# Fitting a nanobody to a Micromonospora CBM2 domain

The surface this nanobody covers is a patch of strands and neighbouring loops, mostly near the end of the target chain, where hydrophobic side chains mix with glycines and prolines. It belongs to a CBM2 domain-containing protein from Micromonospora. All structures and binding outcomes here were computed, and none came from an experiment.

Target sequence: MLTASYRLQSADADSIQAELVVRNGTGGPIEWQLDLAFSAEVTGLRASSGPGVSVSIKGGGRYLLSGSKPLAAGVTQTVQLRVSRTGGGDYPLGCVLNGSPCGTG

Starting nanobody: QVQLQESGGGLVQAGGSLRLSCAASGTISFIYLMGWYRQAPGKEREFVATIIYFGSTKYADSVKGRFTISRDNAKNTVYLQMNSLKPEDTAVYYCAVQLSWSNPRLYWGQGTQVTVSS

Predicted structure:
Amino acid sequence: MLTASYRLQSADADSIQAELVVRNGTGGPIEWQLDLAFSAEVTGLRASSGPGVSVSIKGGGRYLLSGSKPLAAGVTQTVQLRVSRTGGGDYPLGCVLNGSPCGTG
Amino acid sequence: QVQLQESGGGLVQAGGSLRLSCAASGTISFIYLMGWYRQAPGKEREFVATIIYFGSTKYADSVKGRFTISRDNAKNTVYLQMNSLKPEDTAVYYCAVQLSWSNPRLYWGQGTQVTVSS
Repeated sequence: MLTASYRLQSADADSIQAELVVRNGTGGPIEWQLDLAFSAEVTGLRASSGPGVSVSIKGGGRYLLSGSKPLAAGVTQTVQLRVSRTGGGDYPLGCVLNGSPCGTG
Repeated sequence: QVQLQESGGGLVQAGGSLRLSCAASGTISFIYLMGWYRQAPGKEREFVATIIYFGSTKYADSVKGRFTISRDNAKNTVYLQMNSLKPEDTAVYYCAVQLSWSNPRLYWGQGTQVTVSS
């Protein structure tokens, strides 16, 4: 099963640092896309990961993240997130990985 | 803090159609998941259909191909188009919402009666 979790590392009034942990528990390599929805008070998101990750801005605090290459079977990719904001909560309002809800964590 | 108002229920002959609506109001900045559940007399409440903010839908096997869920995010409203209705679909239909992915709490409407006669 392909899964993702959002781990809060720290939060200030104007920023959030968090990790997305994407685990490929399937039997083969898989491309992954992750929709994140924060409140509209989120003004920016930066993501980095050693294997590579790209970010598409969808507007209104919504971002689409994609791994730069297929994630090999049994492998975990950790994505470092830095979120800029003027308000809102520290957790995403929506988190969807390849069409399925992210895990809670 | 969240109030849900279902509408569109009623009496219909088998094979007919109904469209349910549920409008959410109150202090709401985002609704992650909206859905429909139903409860027939003497039975437990059962899942019918859900739709998340990004458009992904899920259906109970008993309604696949006959029911279609949709939502209007600007109106905070969810719809259930029910076609090819059967007497077995007779139940009180409840609207449910989950405000955010990170909080699994469901808020419930008061329900609307759907009665399908043969």

Residues are numbered sequentially along each chain, not by an antibody scheme. The target's Leu93, Gly94, Cys95 and Val96 formed a strand through the site, and all three of the nanobody's binding loops met it: CDR1 with Phe30 and Tyr32, CDR2 with Ile52 and Phe54, and CDR3 with Ser100 and Trp101. Each variant was built on, and compared with, the best design so far, called the template.

## 1. W101F+S102Y

With W101F+S102Y, predicted affinity fell sharply. In the template's CDR3, Trp101 lay against the target's Tyr6, Pro92, Gly94, Cys95 and Cys102, while the binder's Ser102 only grazed target Tyr91 and Pro92. The variant had no reliable placement, and either the smaller ring at 101 or the added bulk at 102 could have been responsible.

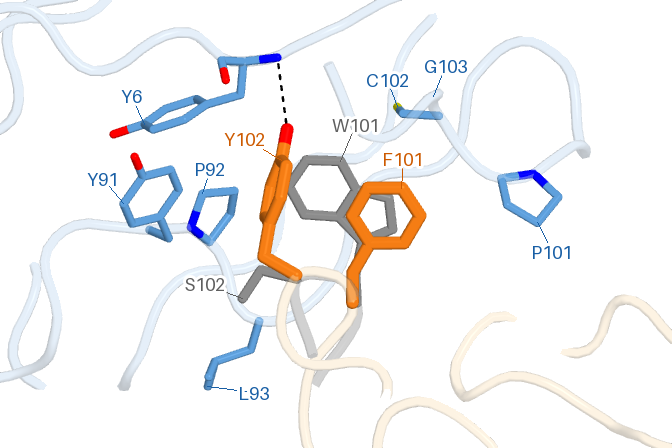
W101F+S102Y, with old side chains in gray, new ones in orange, and target residues including Tyr6, Tyr91 and Pro92 in blue. In every panel, a dashed line is a polar contact in that particular model; some don't hold up in repeat predictions, and the text doesn't count them.

## 2. I52V

By the model's reckoning, I52V bound about as well as the template. Ile52 in CDR2 rested on the target's Val96, whereas the shorter valine just brushed target Val96 and Pro101. The binder's Tyr32 gained a hydrogen bond to the backbone of target Cys95, perhaps offsetting the looser fit. The template kept isoleucine.

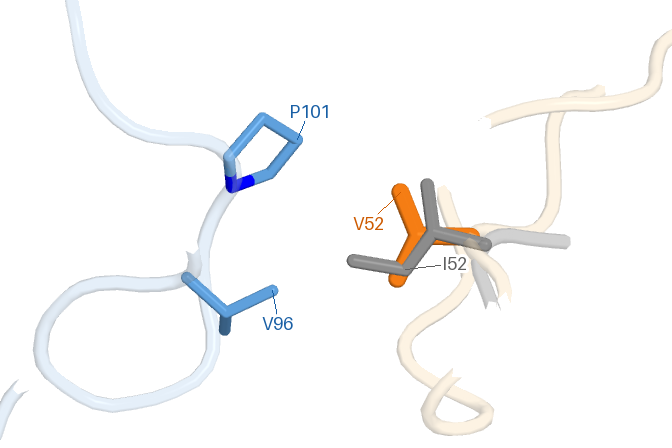
I52V beside the target's Val96 and Pro101.

## 3. F30M+W101Y

For F30M+W101Y, the predicted call was much weaker binding. Phe30 in CDR1 had covered the target's Ala37 and Leu93, a hydrophobic pair well suited to its ring. With a flexible methionine there and a smaller ring replacing the binder's Trp101, no dependable complex emerged to show which change mattered more.

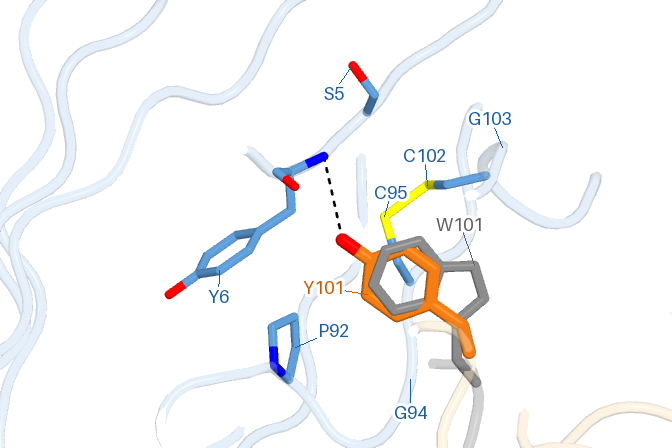
W101Y among the target's Tyr6, Pro92, Cys95 and Cys102.

## 4. F54Y+S102N

When the binder carried F54Y+S102N, its computed affinity dropped steeply. Phe54 in CDR2 had leaned on the target's Asp35, Arg62 and Val96. An added hydroxyl might seem a good match for the charged pair, but together with asparagine in CDR3, it left the binding geometry unresolved.

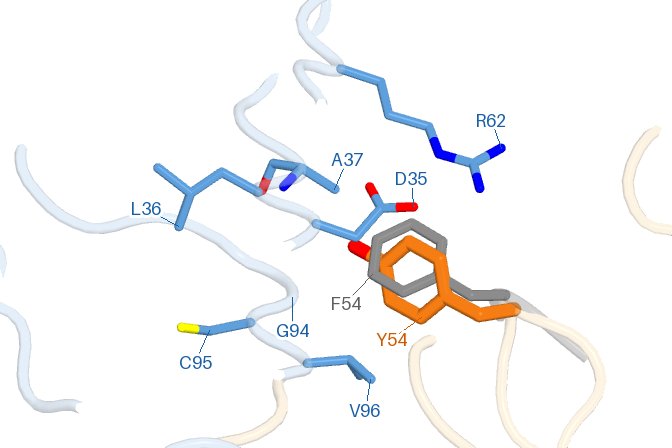
F54Y near the target's Asp35, Arg62 and Val96.

## 5. Y32T+S100Y

The model rated Y32T+S100Y a far weaker binder than the template. The binder's Tyr32 had covered target Gly94, and its Ser100 sat against target Leu93. Removing one ring may have left a gap, and adding another may have crowded the leucine, though there was no trustworthy structure to confirm either.

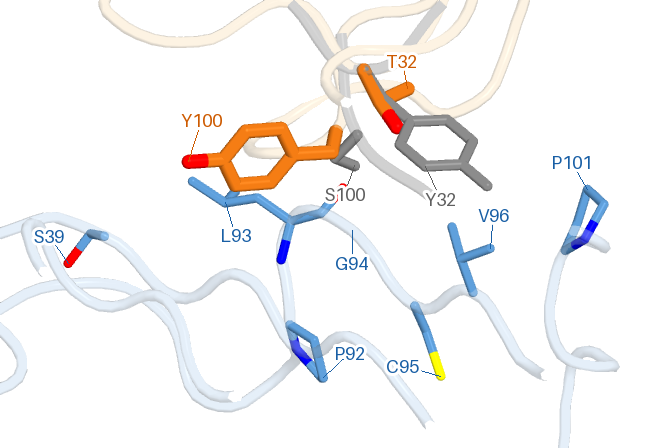
Y32T+S100Y laid onto the template's pose, near the target's Leu93, Gly94 and Val96.

## 6. W101F

Next came W101F alone, and predicted binding was greatly reduced. This single change was enough to leave the nanobody without a settled position. Besides its broad packing, the binder's Trp101 had hydrogen-bonded to the backbone of target Cys102. Phenylalanine has less surface and no ring NH to donate, so both size and hydrogen bonding plausibly mattered.

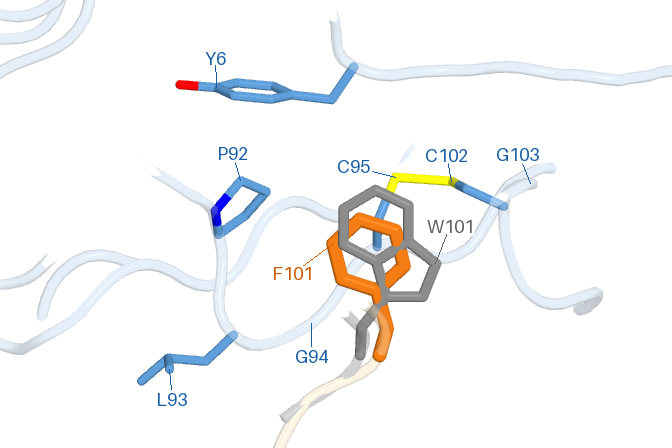
W101F among the target's Tyr6, Pro92, Cys95 and Cys102.

## 7. F54L+S56D

With F54L+S56D, expected affinity fell a long way. CDR2 gave up both its Phe54 ring and Ser56, which had hydrogen-bonded to the backbone of target Gly99. Aspartate normally cannot donate as serine does, and its charge is costly to bury. The variant could not be placed reliably, so the cause stayed open.

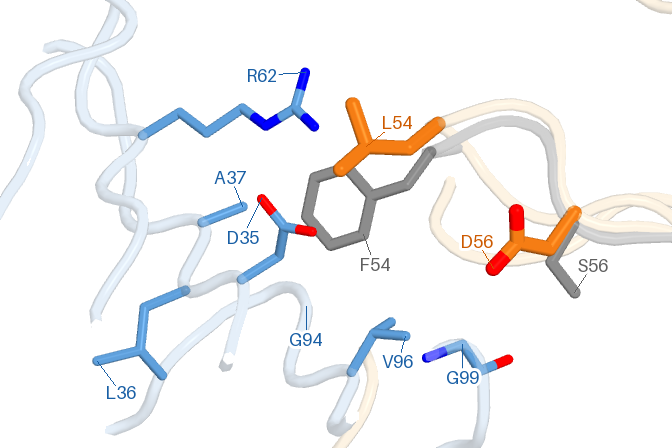
F54L+S56D laid onto the template's pose, near the target's Asp35, Arg62, Val96 and Gly99.

## 8. I52R+F54Y

By the model's estimate, I52R+F54Y bound far more weakly than the template. It put a long, charged side chain where the binder's Ile52 had met the target's hydrophobic Val96, and no convincing arrangement resulted. Tyrosine at binder position 54 had now appeared in two poor variants, though never alone.

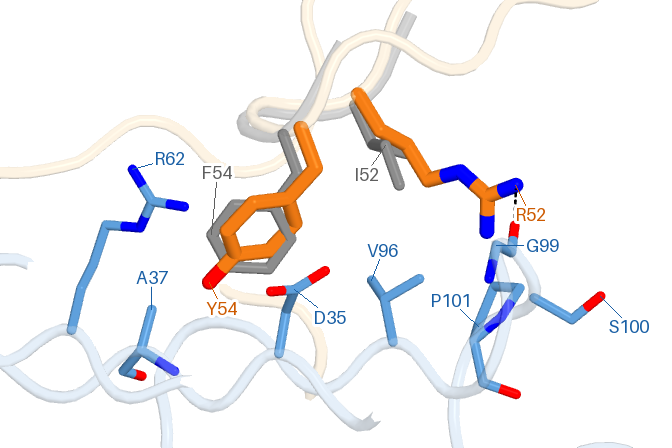
I52R+F54Y near the target's Asp35, Arg62, Val96 and Pro101.

## 9. F30I+Y32R

The prediction for F30I+Y32R was a large loss of binding. These changes removed the CDR1 rings lying over the target's Ala37, Leu93 and Gly94, a stretch with no charged partner for arginine. That mismatch was a possible cause, but the complex was too uncertain to interpret.

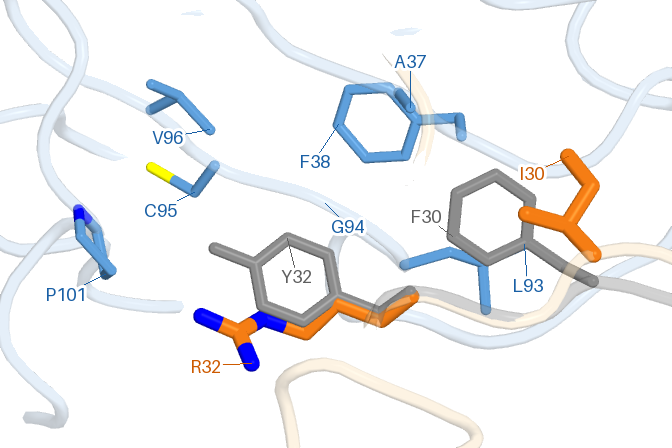
F30I+Y32R laid onto the template's pose, near the target's Ala37, Leu93 and Gly94.

## 10. S100A

With S100A, predicted affinity rose. The binder's old serine and new alanine both rested against the target's Leu93, so the contact kept its partner and changed its chemistry. A small nonpolar group probably suited the leucine better than a hydroxyl, which gives up favorable contact with water when buried. This variant became the template.

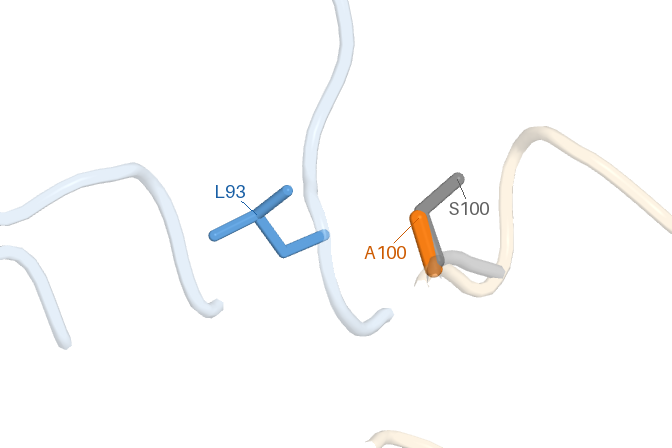
S100A beside the target's Leu93.

## 11. Y32F

The model judged Y32F a stronger binder than the template. There, the binder's Tyr32 touched target Gly94 and Val96. Phenylalanine kept both contacts and also reached target Pro101. Shedding the hydroxyl likely let the ring settle more comfortably on this nonpolar surface, and the change was carried forward.

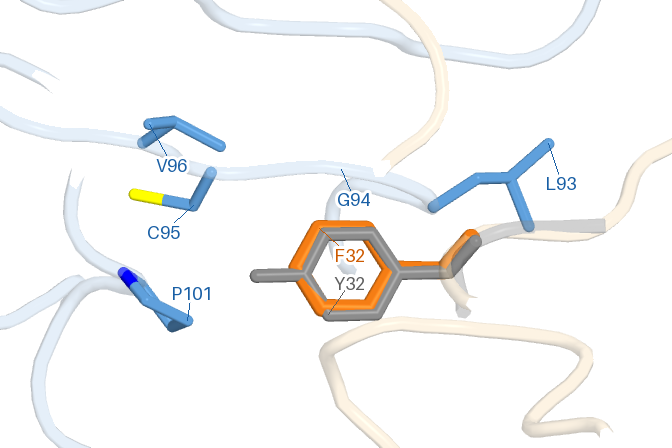
Y32F against the target's Gly94, Val96 and Pro101.

## 12. S56T+S102P

For S56T+S102P, the computed verdict was much poorer binding. In the template, Ser56 hydrogen-bonded to the backbone of target Gly99, while the binder's Ser102 now touched target Tyr91 and hydrogen-bonded to the backbone of target Pro92. Proline cannot donate a hydrogen bond and restricts loop shape. That made it a suspect, but threonine could not be cleared, and no credible complex was available to inspect.

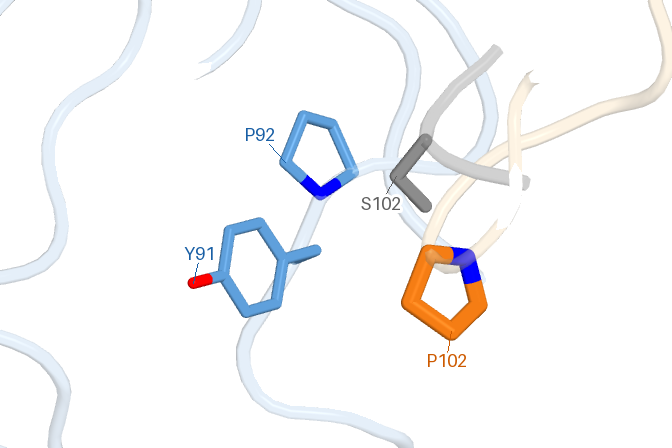
S102P beside the target's Tyr91 and Pro92.

## 13. Y53I+S56I

When the binder carried Y53I+S56I, its modelled affinity increased. Tyr53 in CDR2 had hydrogen-bonded to the target's Asp35 and contacted its Ala37, Arg62 and Gly94, whereas Ile53 merely skimmed target Val96. Meanwhile, the binder's Ile56 nestled against target Gly99, and a hydrogen bond between their backbones replaced the one serine had made.

The closer fit at Gly99 may have outweighed the lost tyrosine contacts, but neither change was tested alone. Both entered the template.

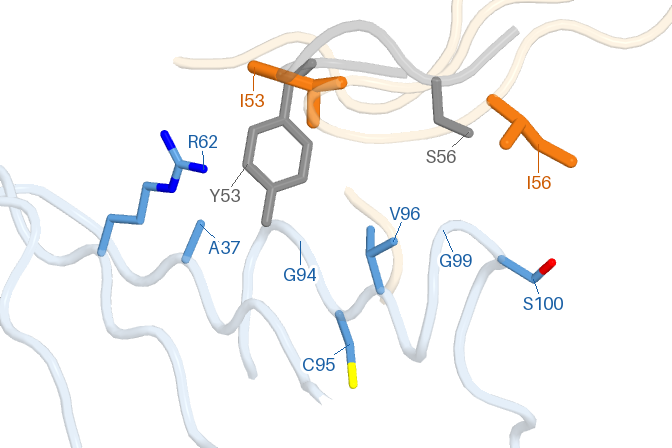
Y53I+S56I near the target's Ala37, Arg62, Val96 and Gly99.

## 14. W101M

By the model's reckoning, W101M was a far weaker binder than the template. Methionine kept the backbone-to-backbone hydrogen bond with target Leu93 and touched target Gly94, Cys95 and Pro101. It lost tryptophan's contacts with target Tyr6, Pro92 and Cys102, including the hydrogen bond to the last.

The nanobody also shifted. Its Phe54 picked up target Leu36 and Gly94, but its Phe30 left Gly94, and its Phe32 and Ile52 left Pro101. Tryptophan seemed to help position the other loops as well as its own.

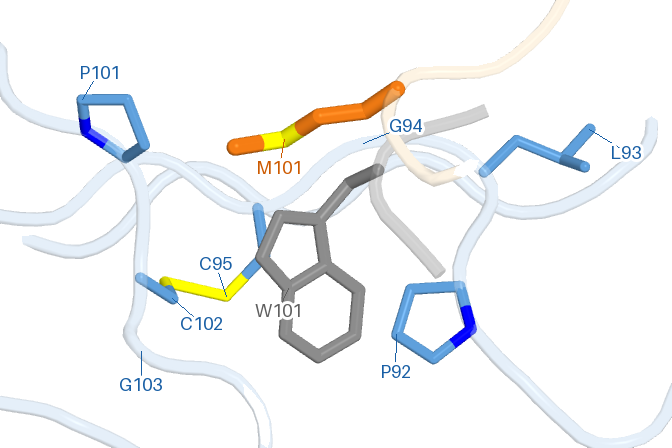
W101M among the target's Leu93, Gly94, Cys95 and Pro101.

## 15. G55A

Next was G55A, and the predicted call was reduced binding. Gly55 in CDR2 had only lightly touched the target's Val96 and Gly99. Alanine made no lasting contact, and the neighbouring Ile56 lost its backbone hydrogen bond to target Gly99. Glycine probably allowed a loop shape that lined up this bond.

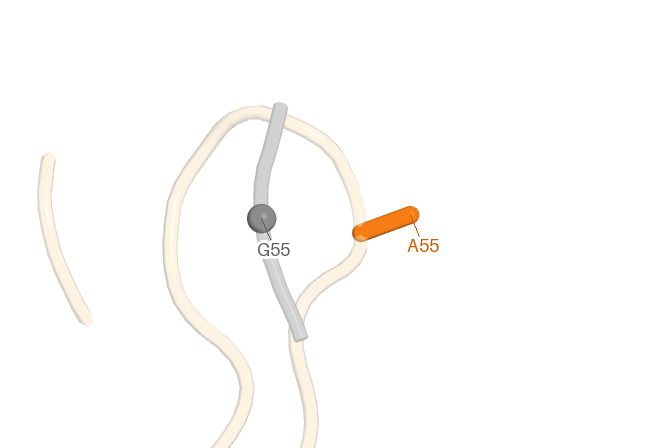
G55A, with the template laid onto the new pose and no target residue near enough to draw.

## 16. F32A

With F32A, predicted affinity plunged. The binder's Phe32 had spanned the target's Gly94, Val96 and Pro101, and without its ring the model found no stable placement. A methyl group was presumably too small to cover that patch.

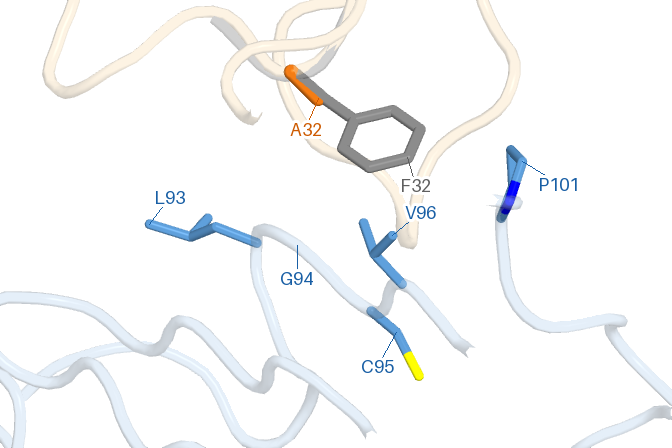
F32A laid onto the template's pose, near the target's Gly94, Val96 and Pro101.

## 17. F30I+F32I

The model rated F30I+F32I a much weaker binder than the template. Both CDR1 rings had by now come to touch the target's Gly94, where the absence of a side chain leaves backbone open to a flat partner. The isoleucines were also hydrophobic, yet gave no clear binding mode, suggesting that shape or reach mattered in at least one position.

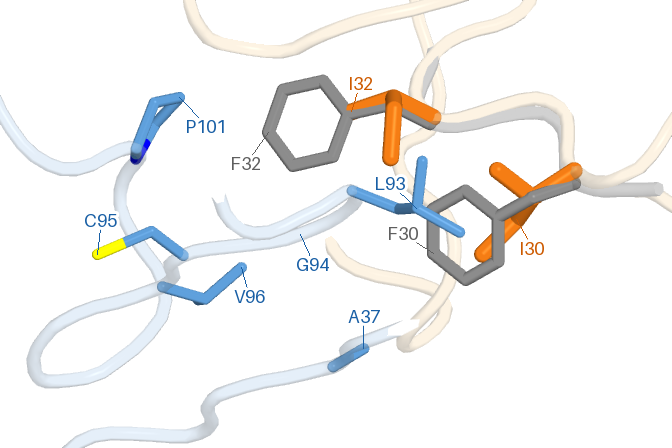
F30I+F32I laid onto the template's pose, near the target's Ala37, Leu93, Gly94 and Val96.

## 18. A100V+R105A

For A100V+R105A, the prediction was a steep drop in binding. The binder's Ala100 had sat against target Leu93, where a branched valine might not fit. Arg105 in CDR3 had no persistent target contact but could have supported the loop. The variant's placement was uncertain, and the two effects could not be separated.

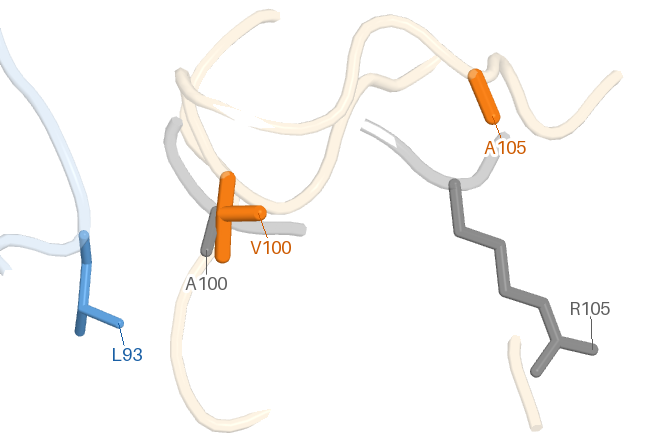
A100V+R105A with the target's Leu93.

## What this target wants from a binder

The best design was variant 13, carrying Y32F+Y53I+S56I+S100A. It was predicted to bind far better than the starting nanobody, with moderate confidence in the modelled interface.

Final sequence: QVQLQESGGGLVQAGGSLRLSCAASGTISFIFLMGWYRQAPGKEREFVATIIIFGITKYADSVKGRFTISRDNAKNTVYLQMNSLKPEDTAVYYCAVQLAWSNPRLYWGQGTQVTVSS

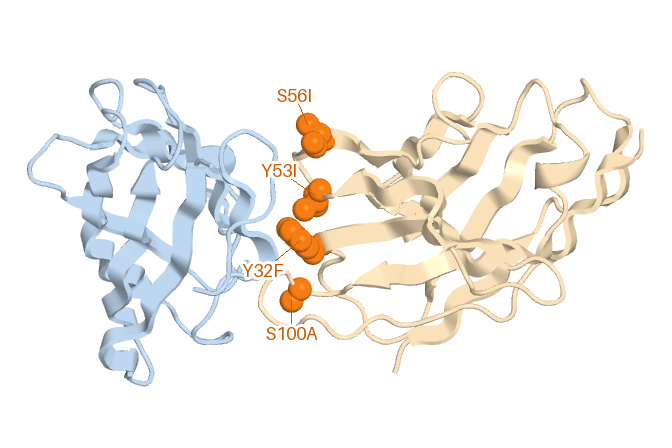
The final complex, with the target in pale blue, the binder in pale orange and the side chains of Y32F+Y53I+S56I+S100A as orange spheres.

In CDR3, the predictions favored tryptophan at 101, which combined broad packing with hydrogen bonds to the backbones of target Leu93 and Cys102. Beside it, they preferred a small, nonpolar alanine at 100 against target Leu93. The binder's Ser102 remained as a hydrogen-bond partner for the backbone of target Pro92.

In CDR1, they favored flat, nonpolar rings around target Gly94. The evidence was direct for the binder's Phe32, while its Phe30 was only ever changed in pairs.

In CDR2, the favored design had isoleucine at 52 against target Val96, though valine did about as well. It retained Phe54 over target Asp35, Ala37 and Arg62, and combined Gly55 with isoleucines at 53 and 56, the latter pairing with the backbone of target Gly99.

The predictions argued most clearly against replacing the binder's Trp101, stripping the ring from its Phe32 or adding a side chain at its Gly55. Charges at binder positions 32, 52 or 56, tyrosine or leucine at 54, extra bulk at 100 and replacements at 102 also looked risky, although each appeared only alongside another change.